Engineer: The target is a bacterial GST N-terminal domain-containing protein: MLDLYILETCPYCKKVMNYMKENGIKFHKFDTINNDNALKLLSIGGKDQVPFLYNEDTDDKIYDSERIIEYLKNLKQD

The starting nanobody, numbered sequentially along its chain, is: EVQLVESGGGLVKPGGSLRLSCAASGFTSDNYIDAWFRQAPGKEREFVSAISREGRAVYADSVKGRFTISRDNAKNSLYLQMNSLRAEDTAVYYCARFEMILIGGLLEWKKYWGQGTLVTVSS

Backbone model:
């Protein structure tokens, strides 16, 4: 399960979301405008930065939109 | 104009307790999260605990069960009760506030930091 922490108005968040949708990558969206999601972001990742990707299956934690997209490309390359 | 001022740091023996305080002033937003971070010498600043205005708290795994974050909304103050202290808890502790604000028409979290208060856990 891929969990993506975002703000809807953030261009870098939109970039990651568009990449995932275009490539058929399923994810759960956590909008950090909700304080509970912002608290979860801090608890899991340790920083209040978006976009942030958490892979529940591997415990992988990735900040920065370019690094997230690179991570997702590597997942697709089984 | 906005300020976060920490107090309560000091020297304490392992197993001891300490209570940190942070006074917030000059803030006008109702949409924020308060947090404690710490930075040990030669290390990156790391998350300790955070709390919403409604009182929902989260903790780093390394402090869960030993530290308690709380707020007094009337005093606009943030607290960290630290129990069962260990040598690895030695660090400068920073109070932080994350406000949701508009920057160039976009909603973003803006970070504010206090000056830090030193906690030393040593025999």
């Amino acid at each position: 399960m891929l969990d993506l922490y975002i703000l809807e108005t953030c261009p870098y968040c939109k970039k990651v979301m568009n990449y995932m949708k275009e490539n058929g990558i399923k994810f759960h969206k956590f909008d950090t405008i909700n304080n509970d999601n912002a608290l979860k972001l801090l608890s899991i990742g340790g920083k209040d930065q978006v976009p942030f990707l958490y892979n529940e299956d591997t415990d992988d934690k990735i900040y920065d939109s370019e690094r997230i997209i690179e991570y997702l490309k590597n997942l697709k390359q089984d | 104009e906005v300020q976060l001022v920490e107090s309560g740091g000091g020297l304490v023996k392992p197993g001891g307790s300490l209570r940190l305080s942070c006074a917030a002033s000059g803030f006008t937003s109702d949409n924020y999260i308060d947090a404690w971070f710490r930075q040990a010498p030669g290390k990156e600043r790391e998350f300790v605990s955070a709390i919403s205005r409604e009182g929902r708290a989260v903790y780093a795994d390394s402090v869960k069960g030993r530290f308690t974050i709380s707020r007094d909304n009337a005093k606009n103050s943030l607290y960290l009760q630290m129990n069962s202290l260990r040598a690895e808890d030695t660090a400068v502790y920073y109070c932080a506030r994350f406000e949701m604000i508009l920057i160039g028409g976009l909603l973003e979290w803006k970070k504010y930091w206090g000056q830090g208060t030193l906690v030393t856990v040593s025999s």

Analyst: All structures and outcomes here are computed rather than measured, with each effect resting on a structure prediction model's score for the interface.

Engineer: The first candidate makes I33W and M100F in the binder. I33 in CDR1 rests against target N35, A38 and L39, and M100 in CDR3 against target L7 and I33. What happens?

Analyst: It is inferior by the score, so the starting design remains the running best. There is no reliable pose to inspect. The aromatic rings may be too bulky, but neither can be singled out.

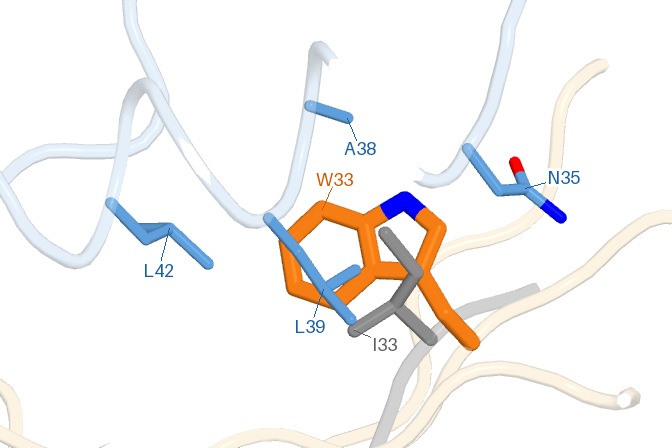
I33W beside target N35, A38, L39 and L42, with the old side chain gray, the new one orange and target residues blue. Each close-up shows one of several predicted models, with close polar atoms joined by dashes; the text counts only contacts that most of the models share.

Engineer: What about S52D, R56E and Y59S in CDR2? R56 forms a salt bridge with target D36, while S52 grazes target L39 and Y59 grazes target S43.

Analyst: This is a poorer predicted binder. D52 and E56 both lie against target L39, and S59 has no consistent contact. The salt bridge is gone and D52 sits near target D36, so repulsion between negative charges is a plausible cause.

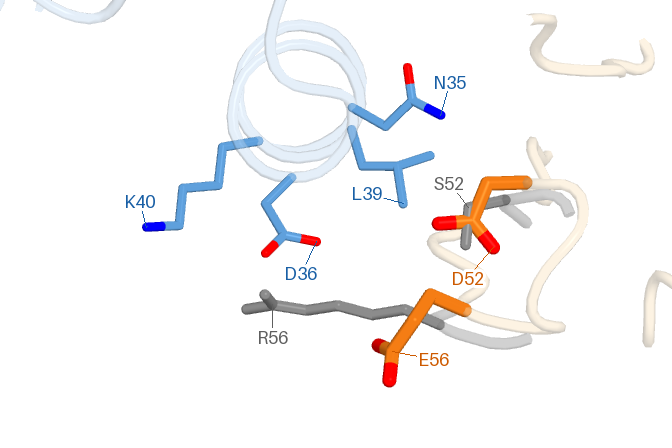
R56E and S52D with target N35, D36, L39 and K40.

Engineer: How do R56S and M100L fare? They replace the arginine paired with target D36 and the methionine against target L7 and I33.

Analyst: The candidate is about level by the score and is not kept. L100 makes the same contacts, S56 only brushes target D36 and L39, and binder W109 loses its hydrogen bond to the backbone of target T32. The salt bridge appears dispensable.

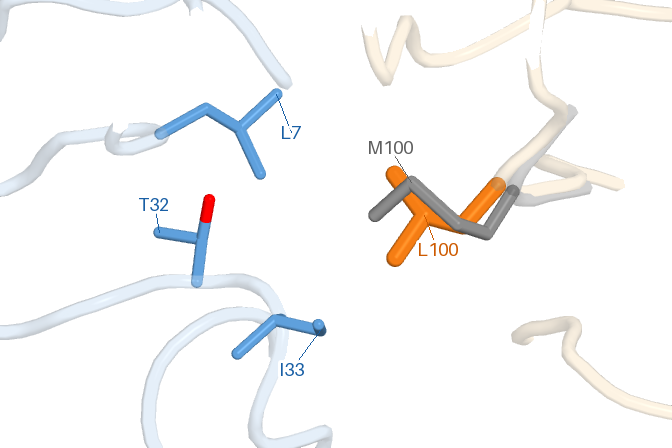
M100L with target L7, T32 and I33.

Engineer: Next are I33L and, in CDR3, F98I and E108Y. Binder I33 meets target N35, A38 and L39, F98 meets target L42 and D48, and E108 skims target L7.

Analyst: This is expected to be a stronger binder, and it becomes the running best. L33 keeps the same partners, I98 touches only target D48, and Y108 has no lasting contact. Binder W109 loses its hydrogen bond to the target T32 backbone. These contacts do not explain the gain, and no single substitution can take the credit.

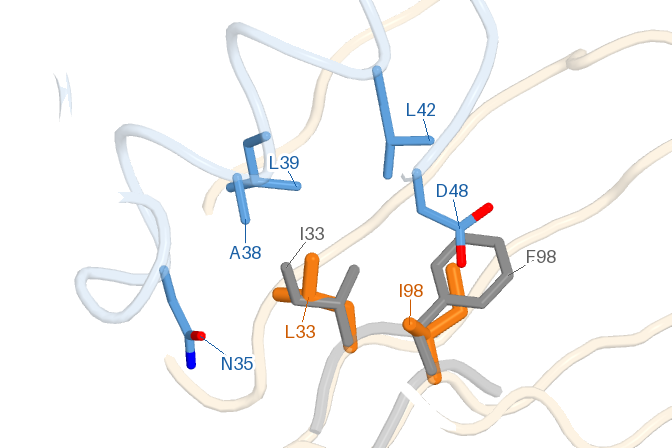
I33L and F98I with target N35, A38, L39, L42 and D48.

Engineer: What do Y59M and L107F do on that background? Y59 lightly touches target S43. L107 in CDR3 leans on target I33 and makes a backbone hydrogen bond to target T9.

Analyst: Predicted binding is about the same, so the running best stands. M59 makes no steady contact, while F107 keeps both interactions and adds target L7. Extra hydrophobic contact here seems to bring little.

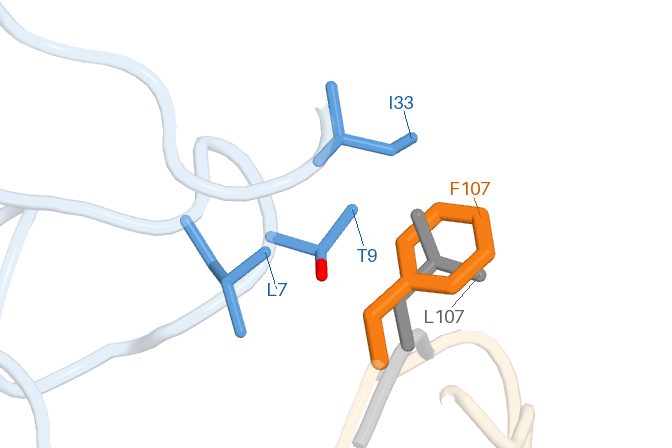
L107F with target L7, T9 and I33.

Engineer: And L106F with W109Y, both in CDR3? L106 sits against target T9, and W109 against target T32 and A38.

Analyst: That pair gives a poorer predicted binder and is dropped. F106 still meets target T9. Y109 hydrogen-bonds to target T32 and lies against L7 and D48, while binder M100 loses target L7. The smaller ring may fill tryptophan's space less well, though L106F could contribute.

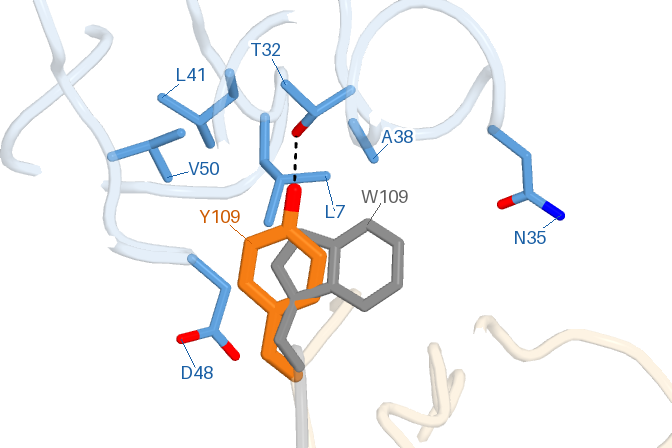
W109Y with target L7, T32, A38, D48 and their neighbours.

Engineer: Consider V58L, I98L and L106I. V58 in CDR2 contacts target L39 and S43, I98 contacts target D48, and L106 contacts target T9.

Analyst: The result is far inferior by the score and is discarded. No trustworthy pose emerges, so contacts cannot explain it. All the side chains stay aliphatic, which suggests that size or branching matters at one or more of these positions.

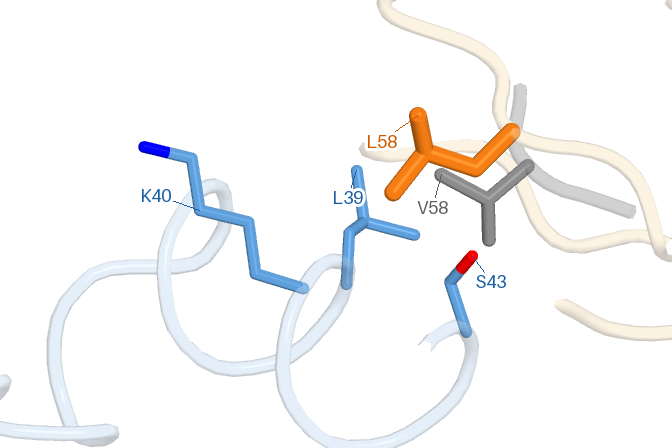
V58L with target L39, K40 and S43.

Engineer: Suppose R56S and M100L come with L106I. In the running best, R56 pairs with target D36, M100 touches target L7, and L106 touches target T9.

Analyst: The score is essentially unchanged, and nothing carries forward. S56 gives up the salt bridge, L100 adds target I33, I106 adds target P11, and binder W109 gains a hydrogen bond to target T32. L106I looks tolerable, which points toward V58L or I98L in the previous candidate.

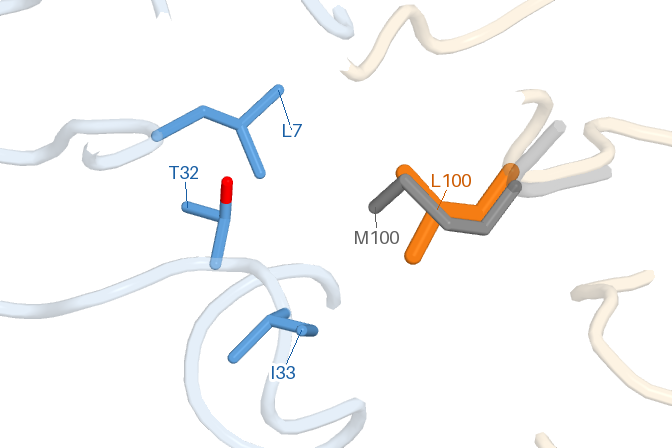
M100L beside target L7, T32 and I33.

Engineer: Now R56S and L106I come with L107D. R56 and L106 meet target D36 and T9 respectively, and L107 has its contact with target I33 and backbone bond to T9.

Analyst: This is a better predicted binder and the new running best. D107 keeps the backbone bond, adds another hydrogen bond to target T9 and rests on target L7. I106 meets target P11, and S56 just grazes target D36 and L39. A carboxylate is a good partner for threonine's hydroxyl, so D107 is a plausible contributor, although no candidate isolates it.

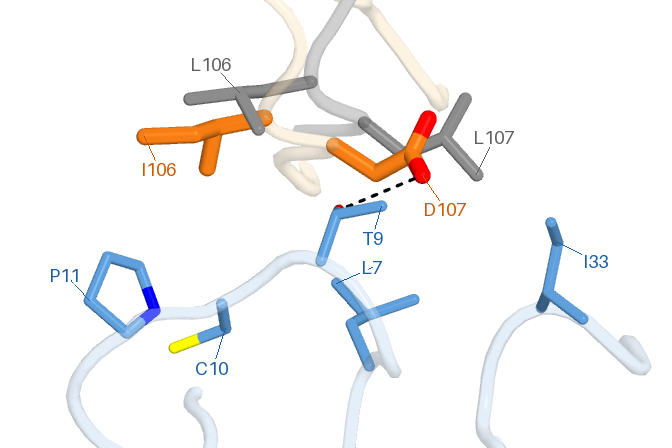
L107D and L106I with target L7, T9, C10, P11 and I33.

Engineer: What comes of I51T, I106P and K111S? I51 in CDR2 brushes target L39, I106 rests on target P11, and K111 in CDR3 forms a salt bridge with target D48.

Analyst: The candidate is expected to be a weaker binder and is set aside. T51 still brushes target L39, P106 skims target Y12, and S111 hydrogen-bonds to target D48. Binder Y108 gains target C10, and W109 gains target L41 and D48. However, M100 and D107 lose target L7, and D107 loses its backbone bond to T9. Proline may bend this stretch of the loop unfavorably.

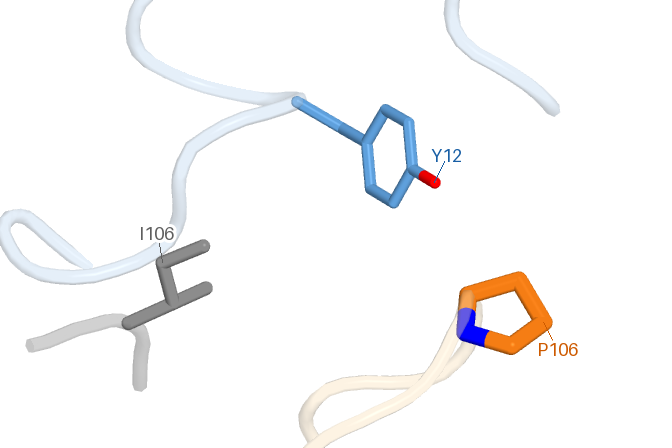
I106P near target Y12, with the old binder laid onto the new pose.

Engineer: Take N31S and L33H in CDR1, with G105R in CDR3. L33 lies against target N35, A38 and L39, while N31 and G105 only graze target N35 and T9, respectively.

Analyst: It is a much poorer predicted binder, so the running best holds. S31 has no stable contact, and R105 stays marginal. H33 keeps target L39 and hydrogen-bonds to target D48, which gains contact with binder W109 but loses its salt bridge to K111. A polar ring may suit this largely hydrophobic helical patch poorly.

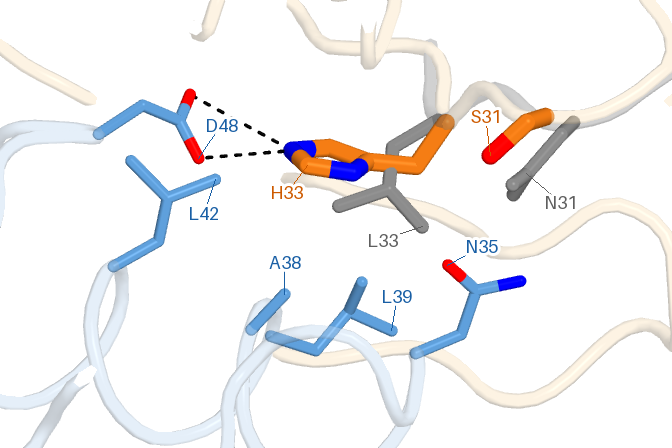
L33H and N31S with target N35, A38, L39, L42 and D48.

Engineer: How about S52V and V58L? S52 scarcely reaches target L39, and V58 sits on target L39 and S43.

Analyst: By the score this is far inferior, and it is not retained. V52 meets target N35 and L39, L58 adds target K40, and binder F47 gains target S43. Meanwhile, binder L33 trades target N35 and L39 for L42. The added bulk may shift the binder along the helix. V58L has now appeared in two large losses, though never alone.

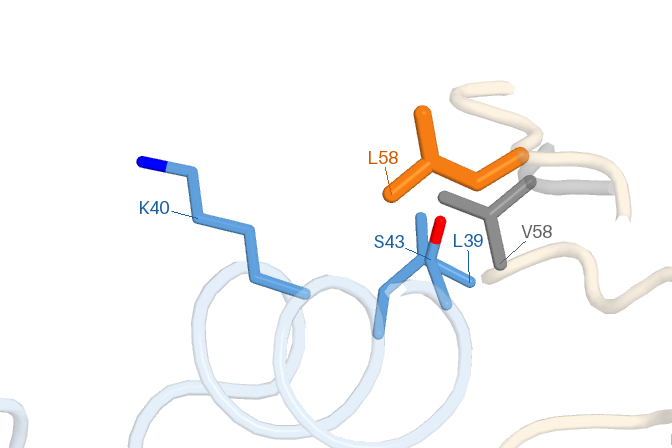
V58L beside target L39, K40 and S43.

Engineer: Then come E54D, D107L and Y108R. E54 in CDR2 skims target N35, and Y108 skims target L7. D107 touches target L7 and hydrogen-bonds to T9.

Analyst: A weaker binder is expected, and the running best stays. Neither D54 nor R108 holds a contact, and L107 retains only the backbone bond to target T9. That fits a useful role for aspartate, with the other substitutions as possible contributors.

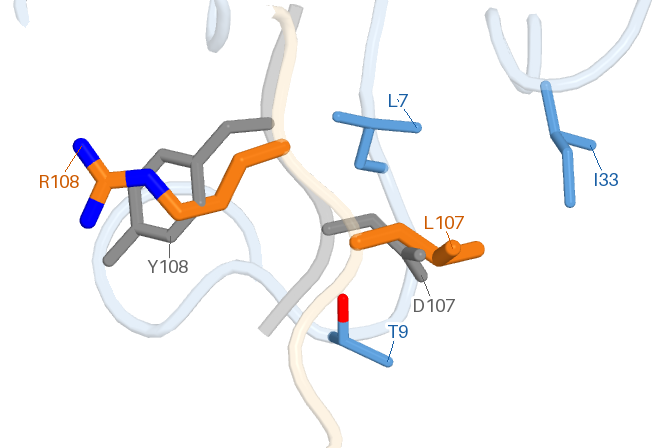
D107L and Y108R with target L7, T9 and I33.

Engineer: What of A50I, I106L and K111Y? A50 in CDR2 lightly touches target L39 and L42, I106 meets target P11, and K111 pairs with target D48.

Analyst: This is a far poorer predicted binder, with no dependable pose, and it is dropped. Earlier designs accommodate leucine at 106, so crowding from I50 or Y111 is the likelier explanation.

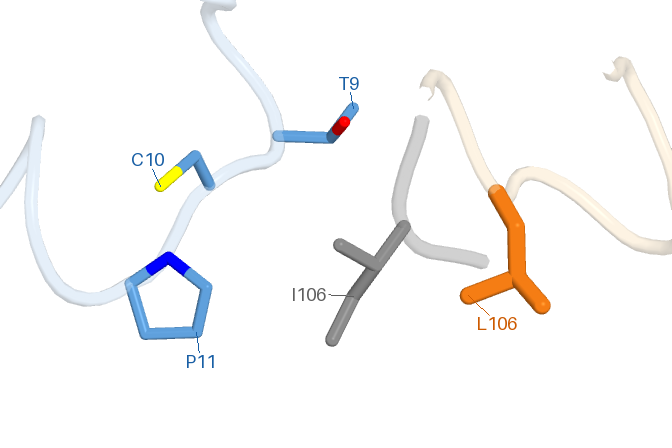
I106L with target T9, C10 and P11, the variant laid onto the earlier design's pose.

Engineer: Another candidate has L33K and I51V. L33 contacts target N35, A38 and L39, and I51 just reaches L39.

Analyst: It is expected to be a much weaker binder and is not kept. K33 holds target A38 and L39 but loses N35, while V51 remains peripheral. Placing a charge against nonpolar side chains is probably costly, although I51V may also matter.

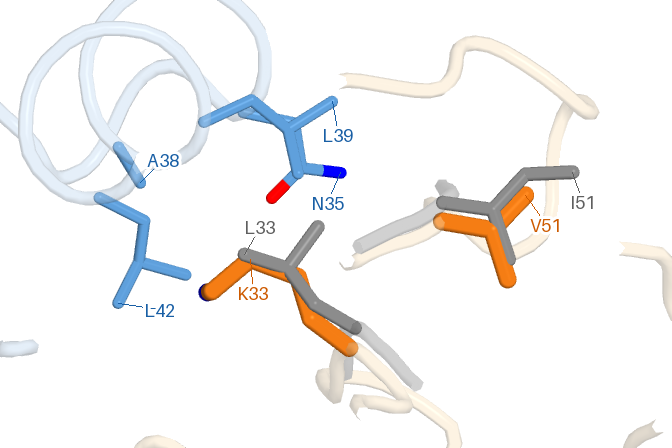
L33K and I51V with target N35, A38, L39 and L42.

Engineer: What happens with M100L and K111P? M100 lies against target L7 and I33, and K111 makes the salt bridge to target D48.

Analyst: The candidate is superior by the score and becomes the running best. L100 keeps both partners, P111 only brushes target D48, and binder W109 gains target L7. This salt bridge also seems dispensable. Since earlier candidates with M100L come out level, proline may help by shaping the loop, but its effect is not isolated.

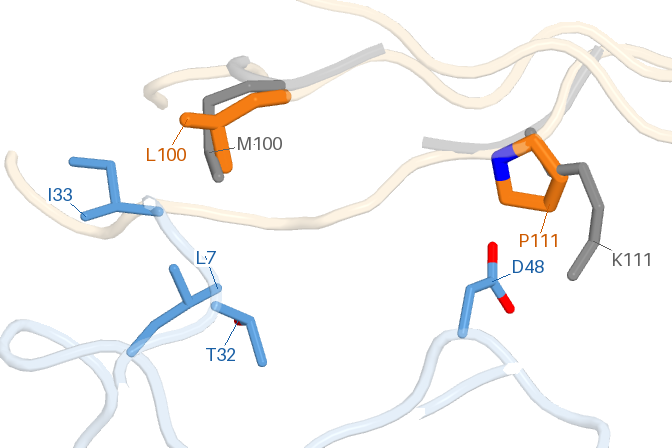
M100L and K111P with target L7, T32, I33 and D48.

Engineer: And S52G, I98T and I106E? S52 grazes target L39, I98 rests on target L42 and D48, and I106 on target P11.

Analyst: That combination is far inferior by the score and is discarded. G52 skims target N35 and L39, and E106 stays on target P11. T98 hydrogen-bonds to target D48 but loses L42. Binder R53 gains a backbone hydrogen bond to target N35, while L33 loses N35 and W109 loses target A38. The new polar bonds may not repay the lost hydrophobic packing.

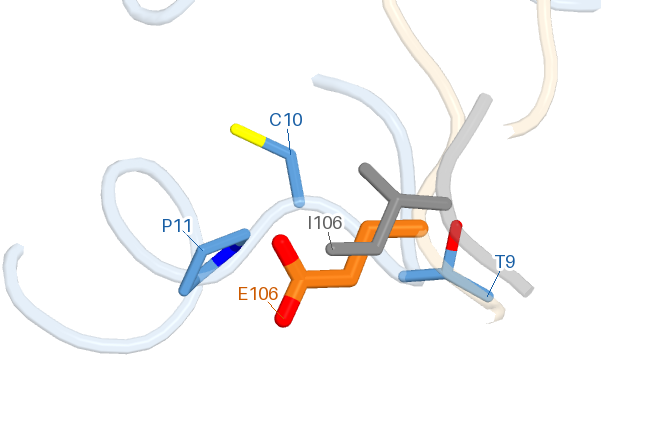
I106E with target T9, C10 and P11.

Engineer: Which design is best overall?

Analyst: It is the one carrying I33L, R56S, F98I, M100L, L106I, L107D, E108Y and K111P. It is a far better predicted binder than the start, and its modelled interface is moderately confident.

Its sequence is: EVQLVESGGGLVKPGGSLRLSCAASGFTSDNYLDAWFRQAPGKEREFVSAISREGSAVYADSVKGRFTISRDNAKNSLYLQMNSLRAEDTAVYYCARIELILIGGIDYWKPYWGQGTLVTVSS

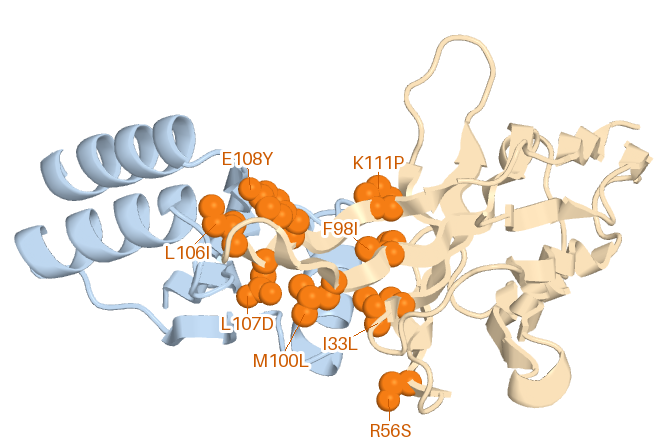
The whole final complex, with the target pale blue, the binder pale orange and side chains that differ from the start as orange spheres.

Engineer: What does this target want from a binder?

Analyst: Since the substitutions come in groups, preferences at single positions are inferences. Against the target's helix, the predictions favor closely fitting hydrophobic side chains. Binder L33 covers target N35, A38 and L39, V58 covers L39 and S43, and framework F47 and I98 share L42 while reaching target G46 and D48, respectively.

On the target's loops, they favor binder L100 against target L7 and I33, I106 against P11, and the large ring of W109 across L7, T32 and helical A38, with a hydrogen bond to T32. At binder position 107 they favor aspartate, hydrogen-bonded to target T9. Salt bridges to target D36 and D48 appear optional.

The predictions argue against aromatic or charged residues at binder position 33, added bulk at 50, 52 or 58, and acidic residues near target D36. They also disfavor candidates with polar side chains at 98 and 106, or tyrosine at 109. Proline depends on its place: it accompanies a gain at 111 and a loss at 106.